# A nanobody against a flavodoxin-like protein

The target is a flavodoxin-like domain-containing protein from Bacillales, possibly one domain of a longer chain. Its site comprises a strand, the neighbouring helices and nearby loops.

Target sequence: MKTAIVYHSAGGNTKALAEAIFSFLPEAKLFGIKDFDLSTISQYEGLLVGTYTWGDGDLPAKIVPLYEEIEVAQVPHLVTGVFGTGETNYNHFCGAVNRFRDMLFANTQLAVTLKIEQVYQDSDLYRIKKFTEIYKTKLTAQQNKFENKAIL

Starting nanobody (VHH) binder: DVQLVESGGGLVNPGGSLRLSCAASGRTISDYPIGWFRQAPGKEREFVVAILGGVIIPDAVSLEGRFTISRDNAKNTVYLQINSLRPEDTAVYYCASAEYFDFDKGRAQRNMDYWGQGTLVTVSS

Residues are numbered sequentially along each chain, not by an antibody scheme. All structures and binding changes here are computed predictions, not laboratory observations. Each trial modifies the current lead, the best design so far, and is compared with it.

## The binding loops and the target's helices

Problem 1. What does glutamate in place of Ile56, in the binder's CDR2 loop, do?

Solution. Predicted binding is about the same, so the starting design stays. Either residue hydrogen-bonds through its backbone to target Lys130, a contact that does not require isoleucine's side chain.

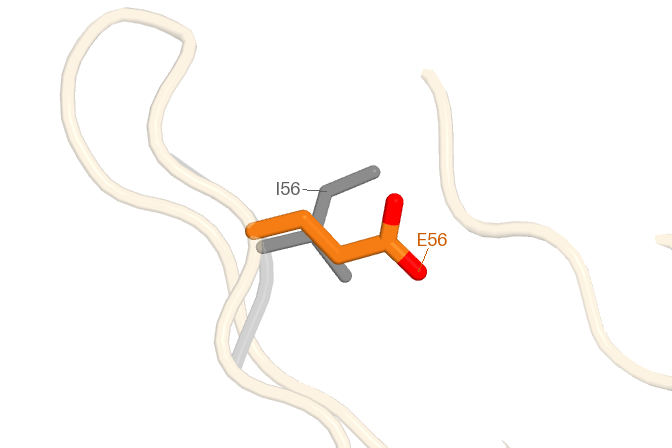
Glutamate (orange) in place of binder Ile56 (gray), with no target residue (blue in other close-ups) near enough to draw. In every panel, a dashed line is a polar contact in that particular model; a bond that most other predictions lack is treated as absent in the text.

Problem 2. How does tyrosine in place of Leu52, also in CDR2, fare?

Solution. It is predicted to boost binding greatly, giving a new lead. Leucine only grazes target Ile134 and Thr137, whereas tyrosine rests against these and Lys138. The larger ring probably fills space beside the helix.

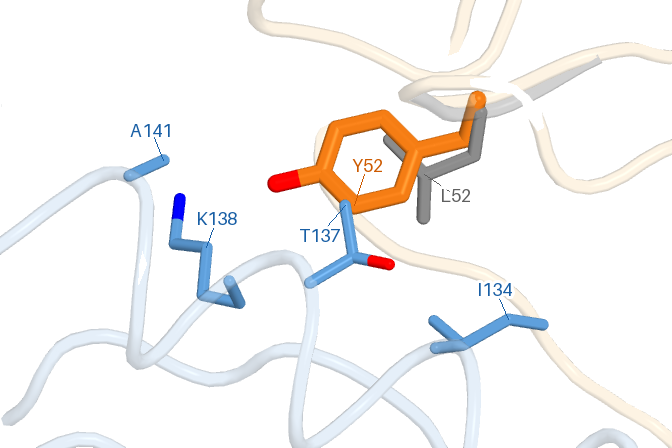
Tyrosine in place of Leu52, with target Ile134, Thr137, Lys138 and Ala141.

Problem 3. In the binder's CDR3 loop, what follows from valine in place of Tyr100 and lysine in place of Gly106?

Solution. The pair is strongly disfavored by the calculation and is dropped. Tyr100 hydrogen-bonds to target Arg101 and nestles among Phe105, Leu110, Ala111 and Thr113, while Gly106 brushes target Lys115 and Arg127. The variant cannot be placed reliably. Valine may be too small, or lysine repelled by positive neighbours.

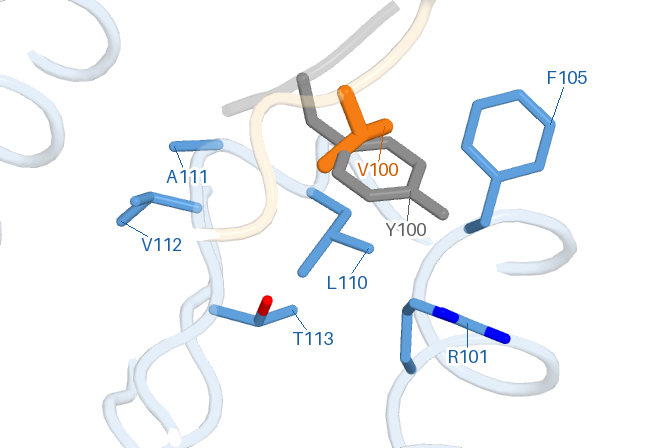
Valine in place of Tyr100, with target residues including Arg101, Phe105 and Leu110.

Problem 4. What about proline in place of binder Ile56?

Solution. This is expected to be a far weaker binder, and the current lead stands. The backbone bond to target Lys130 survives, but binder Phe101 loses contact with target Val112. Proline's rigidity may shift how the loops sit.

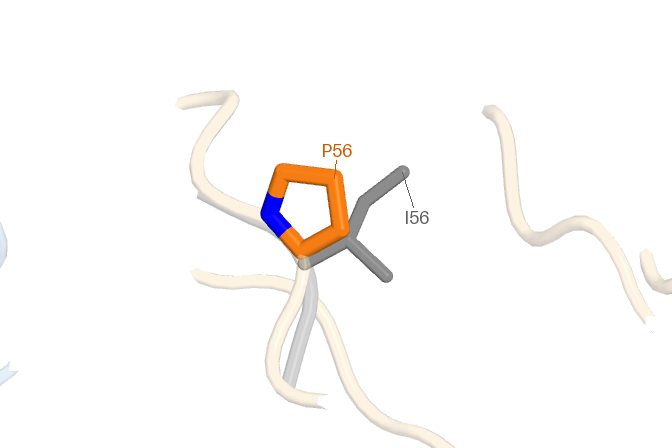
Proline in place of Ile56, with no target residue near enough to draw.

Problem 5. How does the binder respond to histidine in place of Tyr100 and arginine in place of Gly106?

Solution. It underperforms badly in silico and is set aside. No dependable bound arrangement emerges. As in trial 3, a smaller residue at 100 accompanies a positive charge near target Lys115 and Arg127, so the effects cannot be separated.

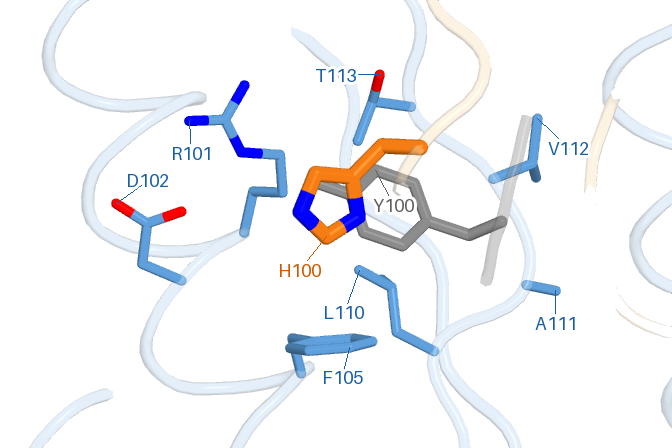
Histidine in place of Tyr100, with target residues including Arg101, Phe105 and Thr113.

## Around target Arg101 and Tyr126

Problem 6. What happens with glutamine in place of Asp102 and glutamate in place of Gly106, both in CDR3?

Solution. Together they are expected to help, and both carry forward. Position 102 switches its hydrogen bond from target Thr113 to Arg101, and binder Phe103 gains contact with target Phe131. Glu106 finds no lasting partner, though its charge may suit the positive surroundings. Neither replacement can be credited alone.

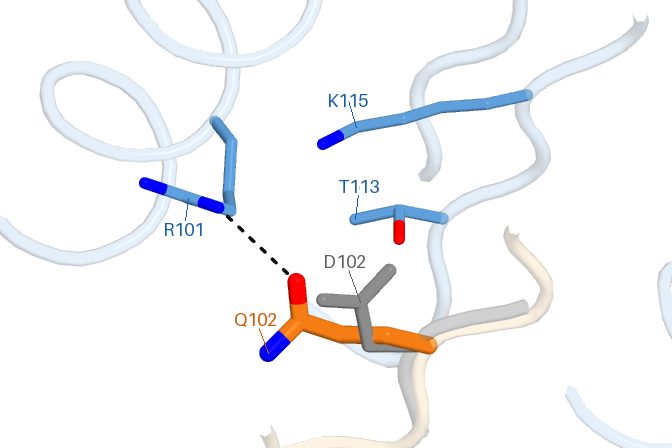
Glutamine in place of binder Asp102, with target Arg101, Thr113 and Lys115.

Problem 7. What is the effect of methionine in place of Pro58, in CDR2?

Solution. It is predicted to diminish binding sharply and is not kept. Proline's packing against target Tyr126 gives way to a backbone hydrogen bond, while binder Phe101 loses its backbone bond to target Ala111. The long, flexible side chain may unsettle the wider fit.

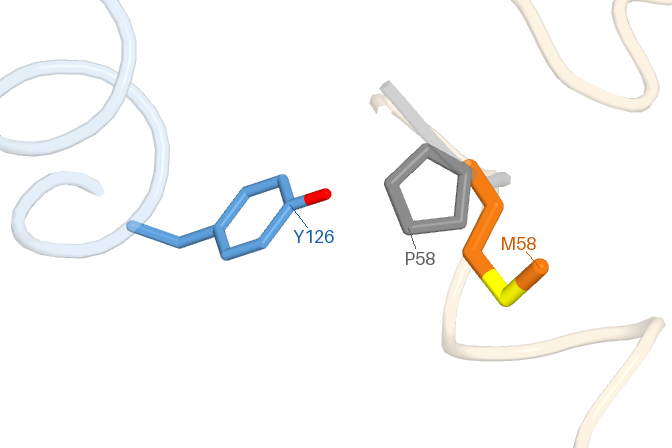
Methionine in place of Pro58, with target Tyr126.

Problem 8. How do arginine in place of Glu99 and aspartate in place of Gln102 fare in CDR3?

Solution. The pair is expected to hurt greatly, so the current lead stays. Arg99 still touches target Phe105, and Asp102 forms a salt bridge with target Arg101 and a hydrogen bond to Thr113. However, binder Arg107 now lies near the similarly charged Arg101. Binder Phe101 also loses contact with target Ile134, while Phe103's backbone bond and Asp104's packing with target Lys115 disappear. These costs seem to outweigh the salt bridge, though either replacement could be responsible.

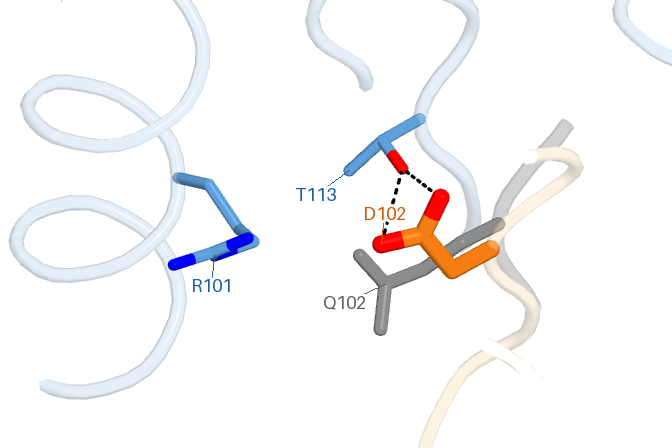
Aspartate in place of Gln102, with target Arg101 and Thr113.

Problem 9. What does aspartate in place of binder Pro58 do?

Solution. It outperforms the current lead in silico and takes over. Like methionine, aspartate makes a backbone hydrogen bond to target Tyr126, but it adds a side-chain bond to that residue. Its short, polar group plausibly explains the difference.

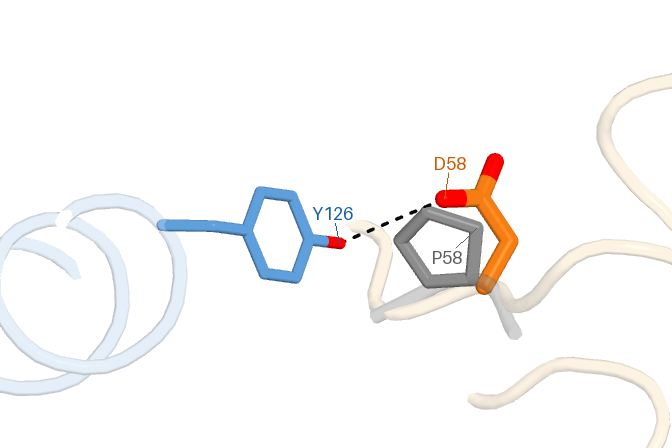
Aspartate in place of Pro58, with target Tyr126.

## The target's strand and its surroundings

Problem 10. What comes of proline in place of Phe101 and threonine in place of Lys105, both in CDR3?

Solution. A much weaker binder is expected, and neither replacement is kept. Phe101 pairs its backbone with target Ala111 and Thr113; Lys105 touches target Thr88 and Phe93 and forms a salt bridge with Glu117. The variant has no trustworthy placement. Proline lacks a backbone amide hydrogen and could break the pairing, although threonine may contribute.

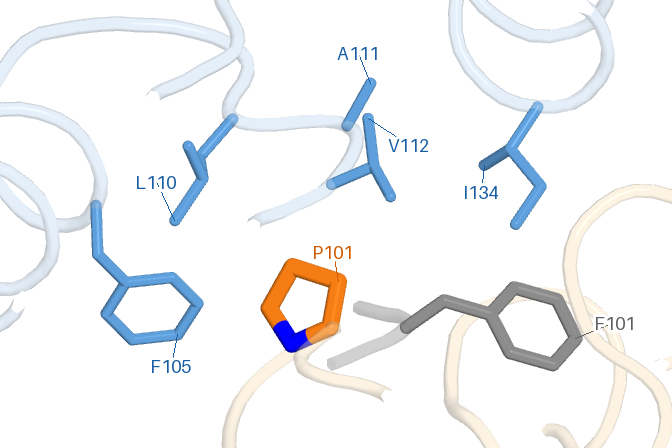
Proline in place of Phe101, with target residues including Ala111, Val112 and Ile134.

Problem 11. Back in CDR2, how does tyrosine in place of Ile56 fare?

Solution. It is disfavored by the calculation, so isoleucine remains. The backbone bond to target Lys130 persists, but binder Phe103 loses contact with target Phe131. The bulky ring may disturb CDR3 indirectly.

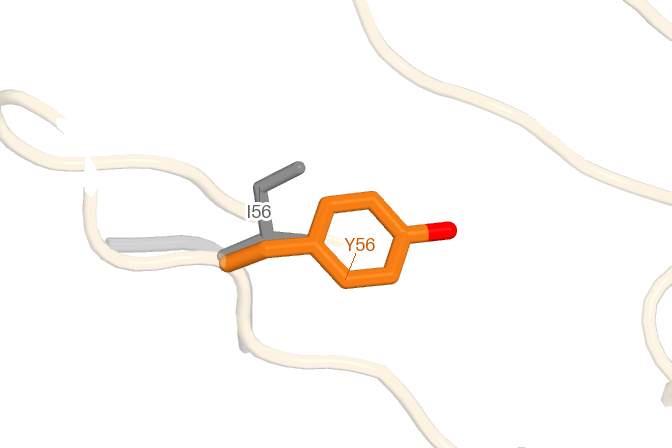
Tyrosine in place of Ile56, with no target residue near enough to draw.

Problem 12. What about isoleucine in place of binder Gln102?

Solution. This is predicted to diminish binding greatly, and glutamine stays. Isoleucine's side chain cannot reproduce the hydrogen bond to target Arg101, suggesting that this position needs polarity. With no reliable model of the complex, the cause remains uncertain.

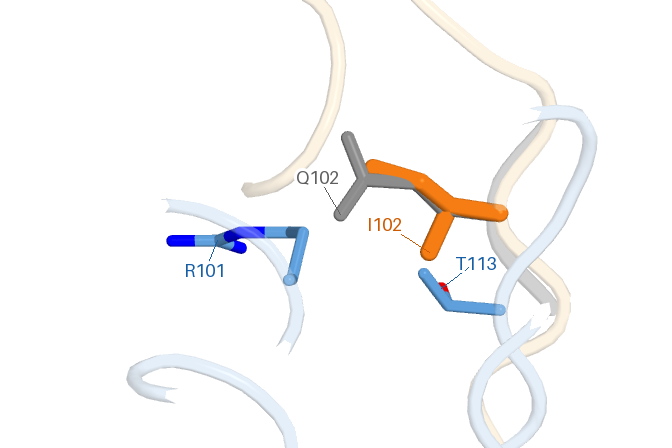
Isoleucine in place of Gln102, with target Arg101 and Thr113.

Problem 13. What follows from methionine in place of binder Phe101?

Solution. The designs are about level in silico, so the current lead stands. Methionine preserves the backbone bonds to target Ala111 and Thr113 and the packing against Val112 and Ile134. An aromatic ring appears optional here.

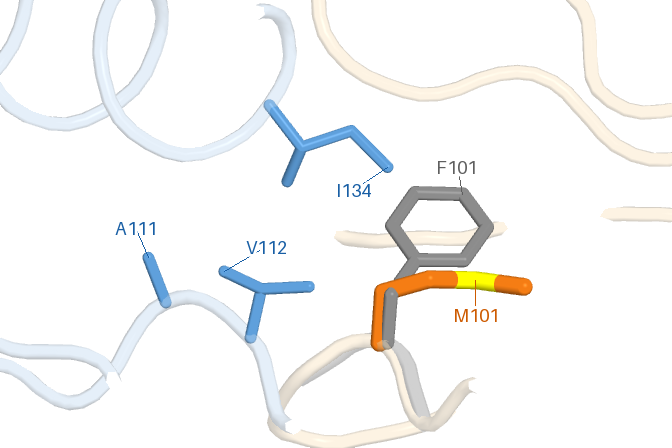
Methionine in place of Phe101, with target Ala111, Val112 and Ile134.

Problem 14. How does histidine in place of binder Lys105 fare?

Solution. It is expected to make little difference and is not adopted. Histidine retains contact with target Phe93 but gives up Thr88 and the salt bridge to Glu117, which suggests that those contacts add little.

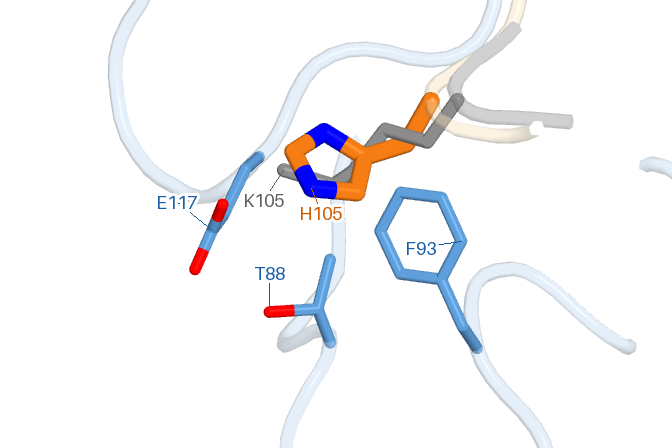
Histidine in place of Lys105, with target Thr88, Phe93 and Glu117.

Problem 15. What does serine in place of Asp104, in CDR3, do?

Solution. Predicted binding is essentially unchanged, and aspartate stays. Serine still lies against target Lys115 but cannot form aspartate's salt bridge. Binder Glu106 pairs with that lysine instead, perhaps compensating.

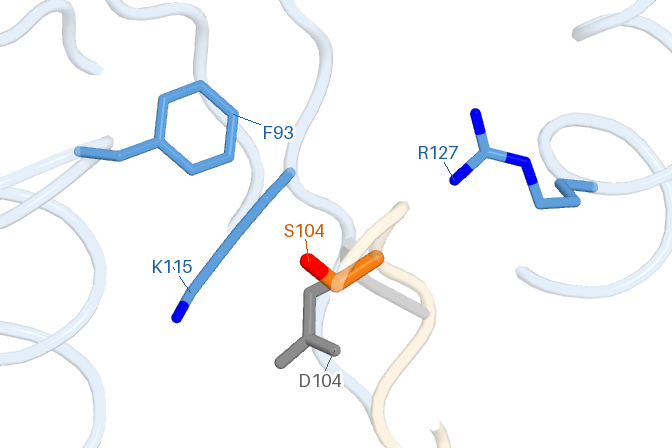
Serine in place of Asp104, with target Phe93, Lys115 and Arg127.

Problem 16. What is the effect of tryptophan in place of binder Phe101?

Solution. This is expected to be a stronger binder and becomes the current lead. Tryptophan keeps the backbone pairing and the contact with target Ile134, though not Val112. Binder Tyr52 gains a hydrogen bond to the backbone of target Ala111, so the larger ring may act partly by repositioning that tyrosine.

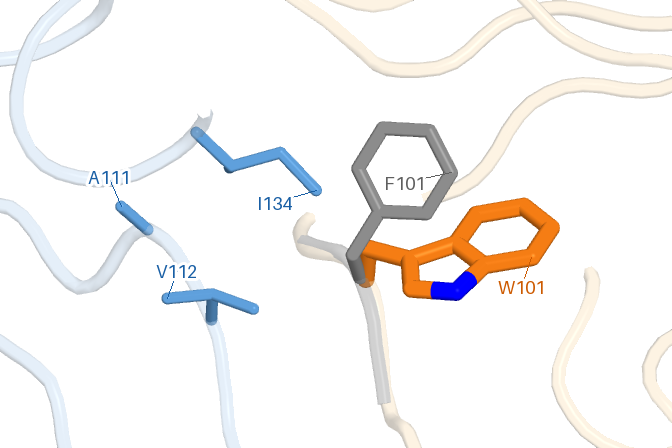
Tryptophan in place of Phe101, with target Ala111, Val112 and Ile134.

## The whole interface

The best design overall carries Tyr52, Asp58, Trp101, Gln102 and Glu106. It far outperforms the starting design in silico, and its interface is predicted with confidence.

Final sequence: DVQLVESGGGLVNPGGSLRLSCAASGRTISDYPIGWFRQAPGKEREFVVAIYGGVIIDDAVSLEGRFTISRDNAKNTVYLQINSLRPEDTAVYYCASAEYWQFDKERAQRNMDYWGQGTLVTVSS

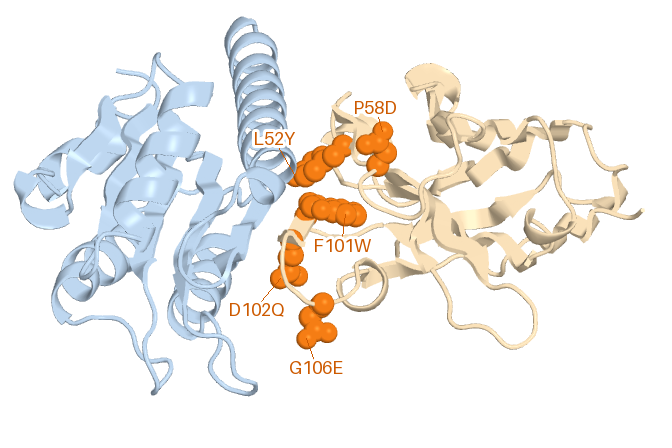
The final complex, with the target pale blue, the binder pale orange and the replaced side chains as orange spheres.

## What this target wants from a binder

The predictions favor a CDR3 that pairs its backbone with target Ala111, Thr113 and Lys115. Large hydrophobic binder residues surround this pairing: Tyr100 against target Phe105 and Leu110, Trp101 against Ile134, and Phe103 among Val112, Leu114 and Phe131. They also favor polar glutamine at 102, facing target Arg101, in combination with glutamate at 106. Positions 104 and 105 can each give up a salt bridge.

In CDR2, the preferences are tyrosine at 52, beside target Ile134, and a short hydrogen-bonding side chain at 58, beside target Tyr126.

The calculations argue against proline or tyrosine at binder position 56, methionine at 58 and isoleucine at 102. Smaller residues at 100, proline at 101 and positive charge at 99 or 106 also look risky, although that evidence comes only from paired replacements.